# Tuning a nanobody against YbeY

The target is YbeY, a bacterial endoribonuclease involved in ribosomal RNA maturation. The site addressed here spans several strands, a neighboring helix and a long loop.

Target sequence: MEKNKIHINCQIKNFDKTLVEMMKIAVKTTLARFNEKEHYSLSILICDDDKIKTLNATYRGISSPTDVLSFPTYERLPGTDELYLGDIAISFPTTIRQARENQHPVSQELSLLCIHGVLHLLGYDHETQEEESKMWALQNEILTALGMSTHVSGGLRA

Starting nanobody (VHH) sequence: EVQLVESGGGLVQPGGSLRLSCAASDYIFDILYMGWYRQAPGKGREFVAAIFSDGDIKYADSVKGRFTISRDNSKNTVYLQMNSLRAEDTAVYYCAAKDLFRRGYYYWGQGTQVTVSS

Co-folded model of the target and the binder:
Amino acid sequence: MEKNKIHINCQIKNFDKTLVEMMKIAVKTTLARFNEKEHYSLSILICDDDKIKTLNATYRGISSPTDVLSFPTYERLPGTDELYLGDIAISFPTTIRQARENQHPVSQELSLLCIHGVLHLLGYDHETQEEESKMWALQNEILTALGMSTHVSGGLRA
Amino acid sequence: EVQLVESGGGLVQPGGSLRLSCAASDYIFDILYMGWYRQAPGKGREFVAAIFSDGDIKYADSVKGRFTISRDNSKNTVYLQMNSLRAEDTAVYYCAAKDLFRRGYYYWGQGTQVTVSS
């Protein structure tokens, strides 16, 4: 916790604080797989579909909601030793819908989106099939470390 | 367009106090932090203090224990209480707001002069 700083801002009324703690754990577990000597920081905005649609339109040119957006920065925060990785935006309504569709808890879906967002900030991508496979494998490893089910994203069946 | 307006600068004796204010002229949405930078004659602009949207606060080592940053969340206004002022605190103080989601983008104020002199 002291090594990595996670700024969580929530625009959802009555947001469950236990979910905030789960998000922090998911992010820290993800960051622990990387440079142990670096002090990372990042921000996560938890918002509604209208907010994330606005961000998606403004910065991606896509006028629709999405589940998660990542905005890499990679700059030293002023007055600190912290490497600021960037910003993540997550739609909570979309998280709820996806958790229902995937038949797992909202906490698990939210953790997956946090992991996914952090990996993007760290330079992982899924533009090619090889990149996608590496990213999903790492996400599943991290979910397993969190004690969570490792359902295959994208609708693959067991 | 958002404009940041500083006030509260002036001339003060060593050991004295000043309180700076920075108000947004319009509503600011997605801000990572608001804070203060300063630029002394012949030097580059340096970080002084910042308060993040989640309430976390950072200070430069040179001002810790003497300066206190605070924020009125309802008005997007930040304050810098400067105590035990020294000659080396003489500078133009700039309010800044770091944009969330835009890499390297800052909103800057016009600056307010703080002069610490006998």

Every complex described here is modeled, and every binding outcome is a prediction drawn from those models, not a measurement. Residues are numbered sequentially along each chain, not by an antibody scheme. Each step mutates the baseline, the best design so far, and is compared with it.

## 1. K58N

K58N, in CDR2, leaves the predicted likelihood of binding about the same. The binder's Lys58 rests against target Thr80 and forms a salt bridge with target Glu82. The shorter, neutral Asn58 gives up both but hydrogen-bonds to target Lys5, which may balance the loss. The mutation is not kept.

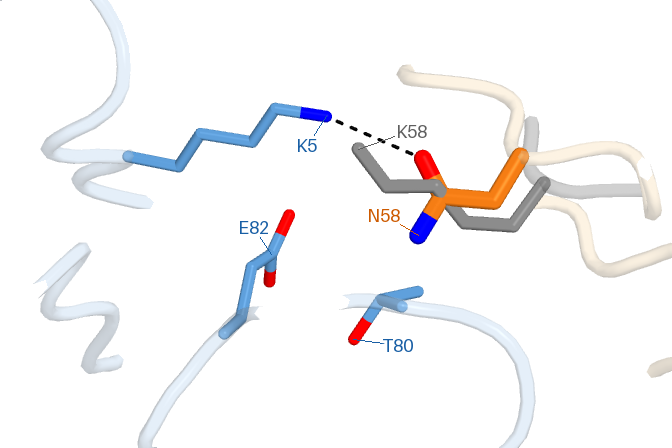
K58N with target Lys5, Thr80 and Glu82, showing the old side chain in gray, the new in orange and target residues in blue. Throughout, dashed lines are the polar contacts of just the one model drawn; the text counts only contacts that most of the models share.

## 2. R102E

With R102E in CDR3, the model finds binding about as likely as before. Either side chain only grazes target Tyr59, so the charge reversal seems to disturb little. Hydrogen bonds appear from binder Asp30 to target Gln11 and, through backbone, from binder Asp54 to target Asn9, but the baseline stays.

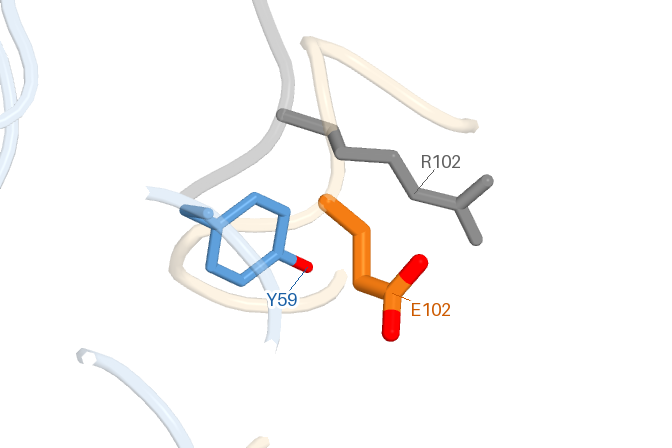
R102E beside target Tyr59.

## 3. R102M

R102M, an uncharged replacement at the same position, makes no appreciable difference to predicted binding. Methionine brushes target Tyr59 and Asp87, apparently burying too little of its hydrophobic side chain to matter. The binder retains Arg102.

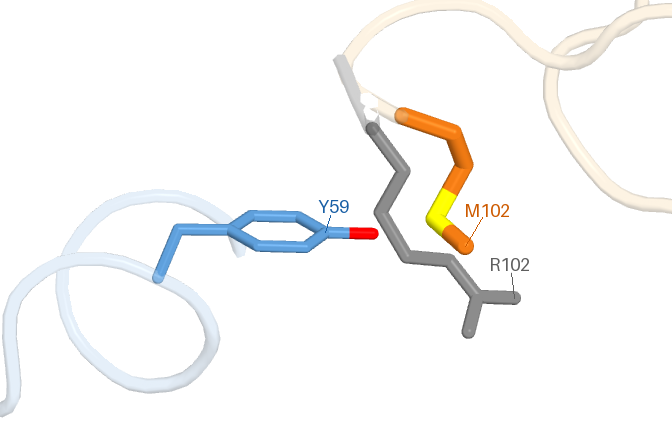
R102M beside target Tyr59.

## 4. L100H

The CDR3 mutation L100H leaves the nanobody about as likely to bind, by the model. Histidine preserves leucine's packing against target Asp87 and adds a hydrogen bond to it, while binder Gly104 gains a backbone hydrogen bond to target Glu75. However, binder Phe101 loses contact with target Leu45, perhaps offsetting the polar gains. Leucine stays.

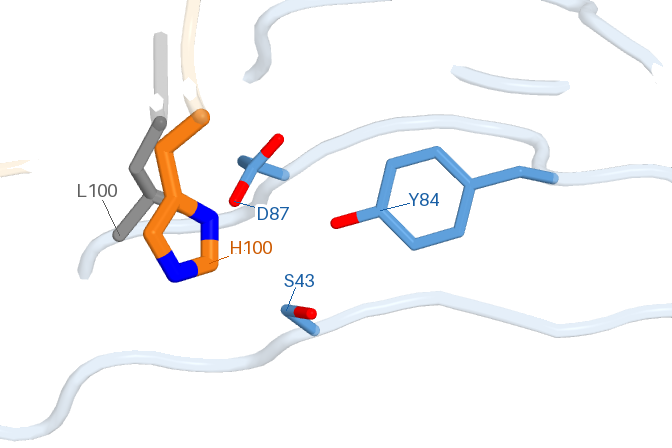
L100H among target Ser43, Tyr84 and Asp87.

## 5. L32D, Y59P and K98Y

Combining L32D, Y59P and K98Y, one in each CDR, makes binding far less likely in the model. In the baseline, binder Leu32 lies against target Tyr84, while binder Tyr59 and Lys98 skim target Gly79 and Glu75, respectively. The mutant cannot be placed reliably. A charge at a hydrophobic contact or a proline constraining the backbone could be responsible, but the effects cannot be separated. All three are dropped.

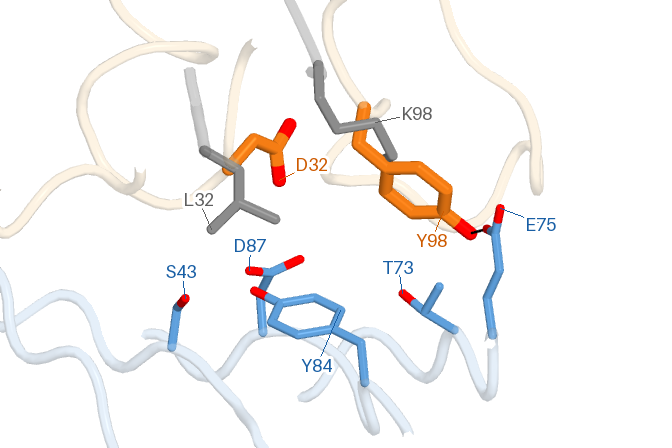
K98Y and L32D with target Ser43, Thr73, Glu75, Tyr84 and Asp87.

## 6. L32Q, Y33F and L100W

L32Q and Y33F in CDR1, together with L100W in CDR3, lower the predicted chance of binding. The binder's original leucines pack against target Tyr84 and Asp87, and its Tyr33 just reaches target Pro78. With no trustworthy arrangement for the mutant, added polarity at 32 and bulk at 100 are only possible causes. The baseline stands.

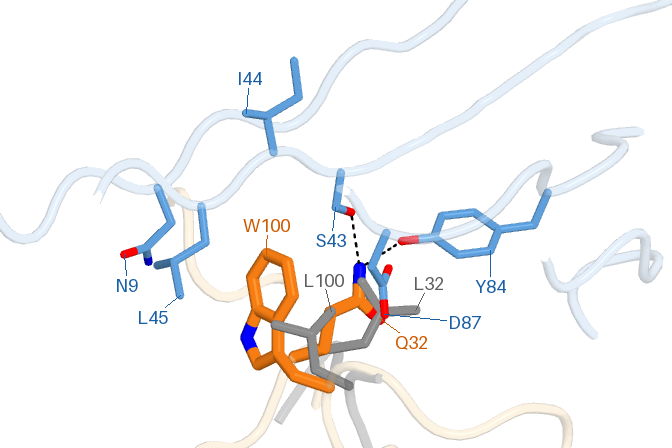
L100W and L32Q with target residues including Leu45, Tyr84 and Asp87.

## 7. D54S

After D54S in CDR2, the nanobody is less likely to bind, by the model. Its Asp54 both packs against and hydrogen-bonds to target His7, on a strand. Serine is shorter and uncharged and may fail to hold that histidine, though the mutant's placement is too uncertain to tell. Aspartate is retained.

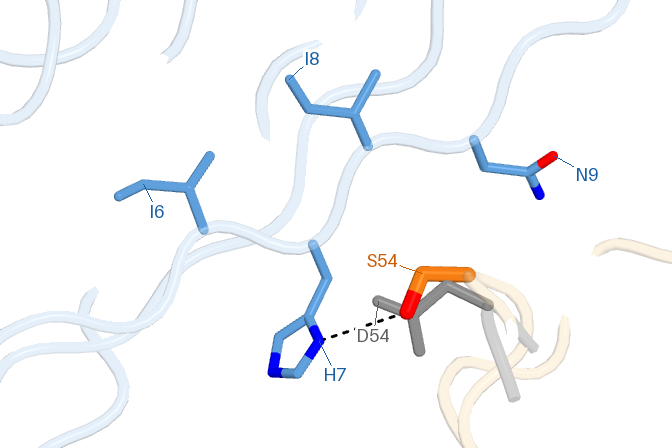
D54S beside target Ile6, His7, Ile8 and Asn9.

## 8. Y33F

Y33F on its own makes binding more likely in the model and becomes the baseline. Removing the hydroxyl turns a glancing contact with target Pro78 into no persistent contact, so the contacts do not explain the gain. The same mutation was part of step 6, which shows how a losing combination can conceal a useful change.

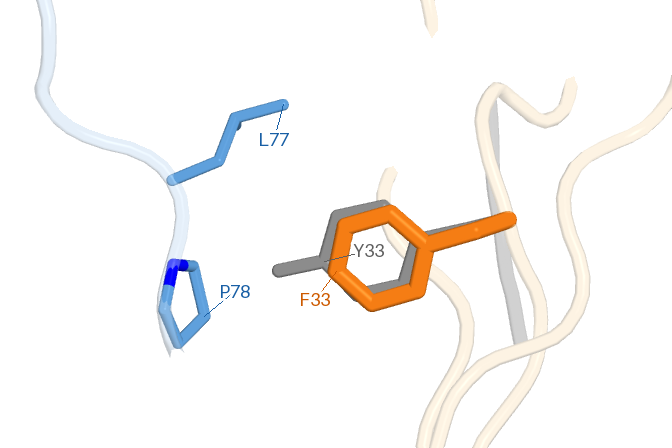
Y33F near target Leu77 and Pro78.

## 9. F29T

F29T, in CDR1, scarcely shifts the modeled odds of binding. Phenylalanine lightly touches target Gln11, and the small, polar threonine lightly touches target Gln11 and Lys51, suggesting a tolerant position at the rim. A salt bridge also appears between binder Asp56 and target Lys5, but the mutation is not carried forward.

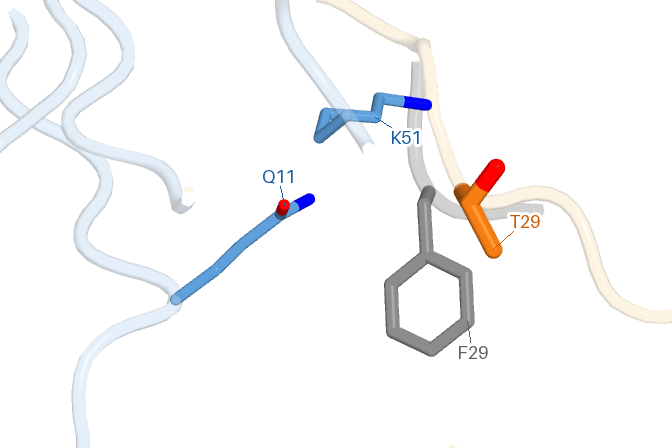
F29T near target Gln11 and Lys51.

## 10. I28L, I31V and K58N

With I28L and I31V in CDR1 and K58N in CDR2, the model judges the nanobody more likely to bind. All three join the baseline.

Neither CDR1 position has a lasting target contact before or after. Binder Asn58 trades lysine's hold on target Thr80 and Glu82 for faint contacts with target Lys5, Pro78 and Thr80. Meanwhile, binder Phe33 settles against target Pro78, and binder Asp56 forms a salt bridge with target Lys5. These indirect changes may help, since aromatic rings sit well against proline, although the same bridge brought no gain in step 9. No single mutation can take the credit.

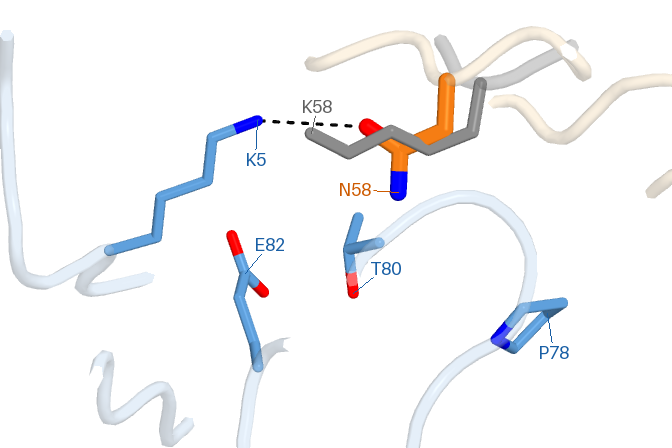
K58N with target Lys5, Pro78, Thr80 and Glu82.

## 11. F52Y

F52Y, in CDR2, raises the predicted likelihood of binding and is kept. Both rings pack against target His7 and Leu77. Tyrosine's hydroxyl may suit this partly polar setting, but no new hydrogen bond appears, and the contacts leave the gain unexplained.

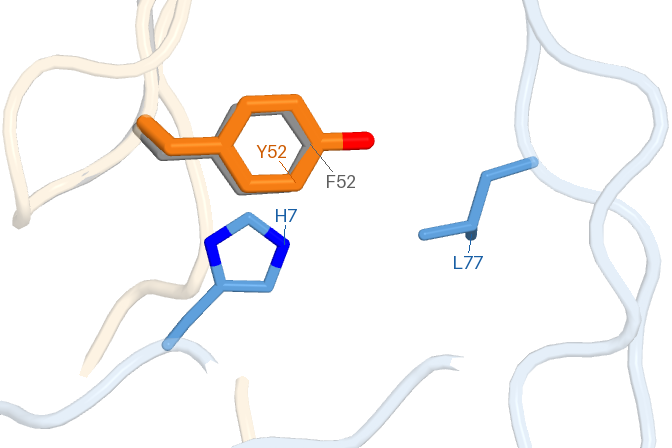
F52Y with target His7 and Leu77.

## 12. R102E

Applied to the current baseline, R102E makes binding less likely, by the model, and is discarded. Binder Arg102 now packs against target Tyr59, whereas glutamate only skims that ring and target Asp87. Binder Phe33 and Phe47 also lose their packing against target Pro78, as does binder Tyr52 against target Leu77. New contacts with target Asn9, Leu45 and the Pro78 backbone apparently fail to compensate. Compared with step 2, there may simply be more to lose.

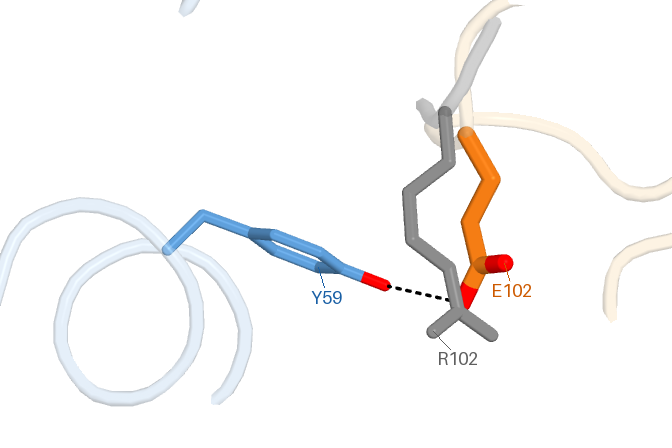
R102E next to target Tyr59.

## 13. F29E

The CDR1 mutation F29E leaves predicted binding essentially unchanged. Binder Phe29 has no stable target contact in this baseline, while glutamate forms a salt bridge with Lys51 on the target's helix. Exposed charge pairs often gain little over their interactions with water, which may apply here. Phenylalanine remains.

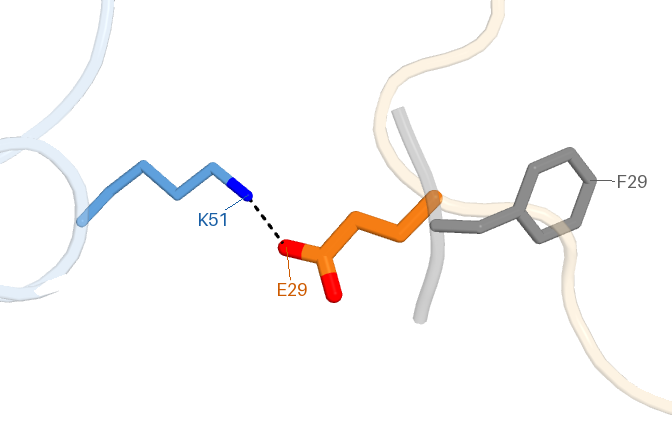
F29E beside target Lys51.

## 14. L32V, L100T and Y106H

L32V in CDR1, with L100T and Y106H in CDR3, yields a design the model finds far less likely to bind. Binder Val32 still meets target Tyr84, but Thr100 hardly reaches target Asp87. Binder His106 grazes target Glu75, Leu77 and Pro78, where tyrosine grazed only the proline.

Contacts along the target loop also rearrange: binder Phe33 and Phe47 leave Pro78 for Leu77 and Thr80, respectively, and binder Tyr52 loses Leu77. Shortening both leucines may loosen the fit, though no mutation is isolated here. None is kept.

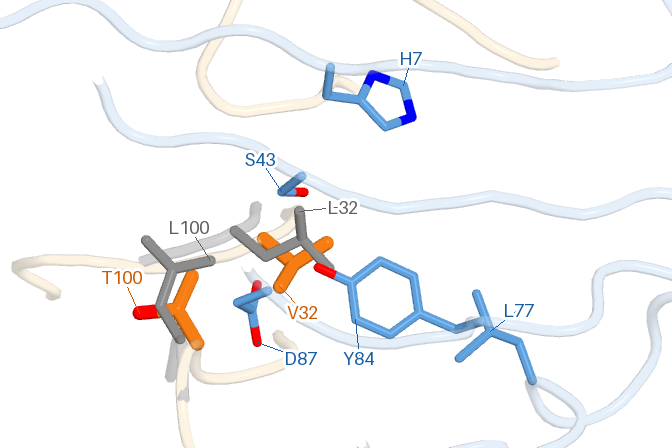
L32V and L100T with target residues including Leu77, Tyr84 and Asp87.

## 15. D54Q

D54Q, in CDR2, reduces the modeled chance of binding and is set aside. Glutamine keeps the hydrogen bond and packing with target His7 and also reaches target Ile8. Yet binder Asp56 no longer packs against target His7, nor binder Tyr52 against target Leu77. Together with D54S, this suggests that aspartate's length or charge matters beyond the hydrogen bond.

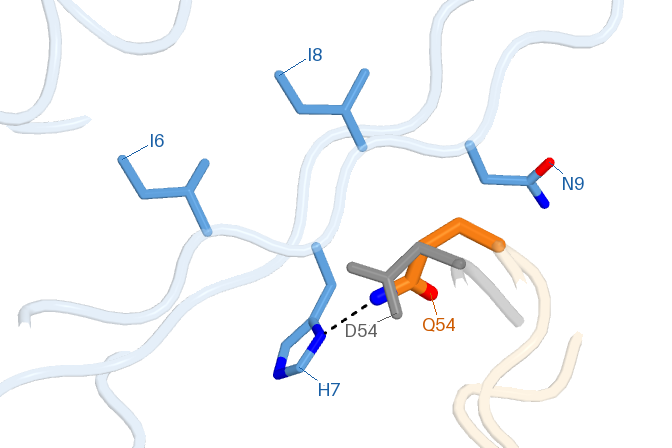
D54Q beside target Ile6, His7, Ile8 and Asn9.

## 16. F101L

With F101L in CDR3, binding becomes far less likely, according to the model. Binder Phe101 nestles among target Leu55, Tyr59, Phe71 and Asp87, with a backbone hydrogen bond to the last. Leucine loses that bond and the Leu55 contact. Although hydrophobic, it probably cannot fill this pocket as a broad, flat ring does. The baseline is unchanged.

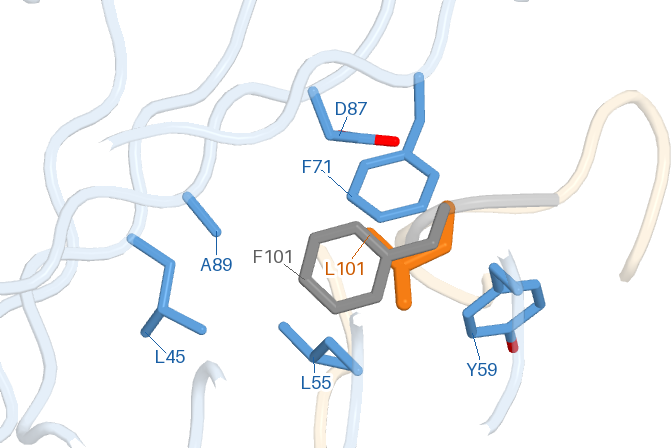
F101L among target Leu45, Leu55, Tyr59, Phe71, Asp87 and Ala89.

## 17. Y106H

Y106H alone, in CDR3, leaves the design about as likely to bind in the model and is not adopted. Tyrosine's faint contact with target Pro78 disappears. Binder Ser53 and Phe101 gain contacts with target Asn9 and Leu45, while binder Tyr52 and Arg102 lose their packing against target Leu77 and Tyr59. This apparently even trade points suspicion in step 14 toward the leucine mutations.

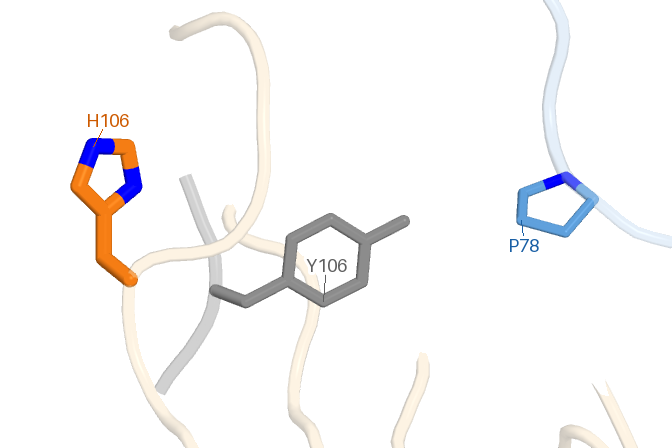
Y106H near target Pro78.

## 18. I57L, K98R and R102E

I57L in CDR2, plus K98R and R102E in CDR3, makes the nanobody less likely to bind, by the model. Binder position 57 has no consistent target contact either way. Binder Arg98 keeps lysine's salt bridge to target Glu75, adds one to target Asp87 and leans on target Tyr84. However, binder Glu102 only brushes target Tyr59, and binder Gly104 loses its backbone hydrogen bond to target Glu75. Step 12 makes R102E a plausible cause, though not a proven one. The set is dropped.

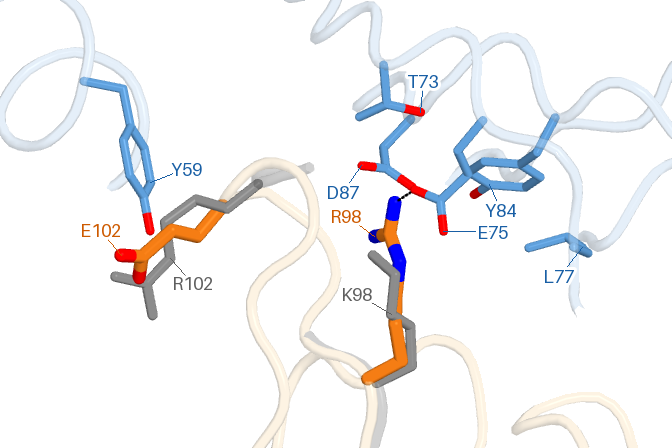
K98R and R102E with target residues including Tyr59, Glu75, Tyr84 and Asp87.

## The resulting design and what YbeY asks of a binder

The best design is the baseline from step 11, carrying I28L, I31V, Y33F, F52Y and K58N. It is predicted to be far more likely to bind than the starting nanobody, with moderate confidence in its interface.

Final sequence: EVQLVESGGGLVQPGGSLRLSCAASDYLFDVLFMGWYRQAPGKGREFVAAIYSDGDINYADSVKGRFTISRDNSKNTVYLQMNSLRAEDTAVYYCAAKDLFRRGYYYWGQGTQVTVSS

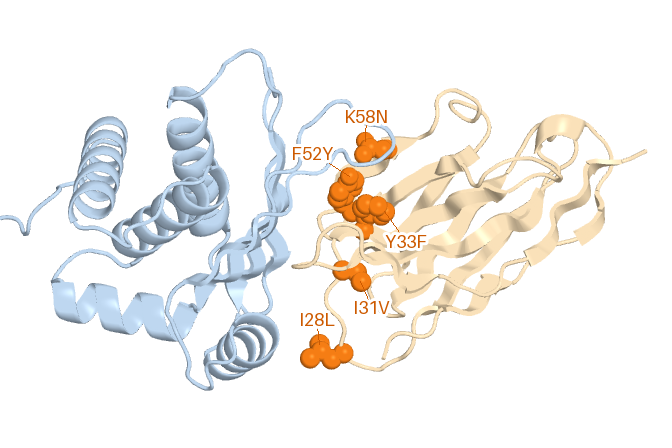
The whole final complex, with the target in pale blue, the binder in pale orange and side chains that differ from the start as orange spheres.

The predictions favor an aromatic ring at binder position 101, filling the pocket formed by target Leu55, Tyr59 and Phe71. Around target His7, they favor aspartate at 54 and tyrosine at 52, with binder Asp56 pairing with target Lys5. Phenylalanine is preferred at 33, where it joins the binder's framework Phe47 against target Pro78. Binder Lys98, Arg103 and Gly104 make polar contacts with the same target loop, while binder Asp30 pairs with target Lys51.

The model argues against leucine at 101, serine or glutamine at 54 and, in the improved design, glutamate at 102. Keeping leucines at 32 and 100 looks prudent, although that evidence comes from combined mutations and histidine is tolerated at 100. An extra salt bridge or hydrogen bond is not enough by itself to improve predicted binding, so each should be weighed against the contacts it displaces.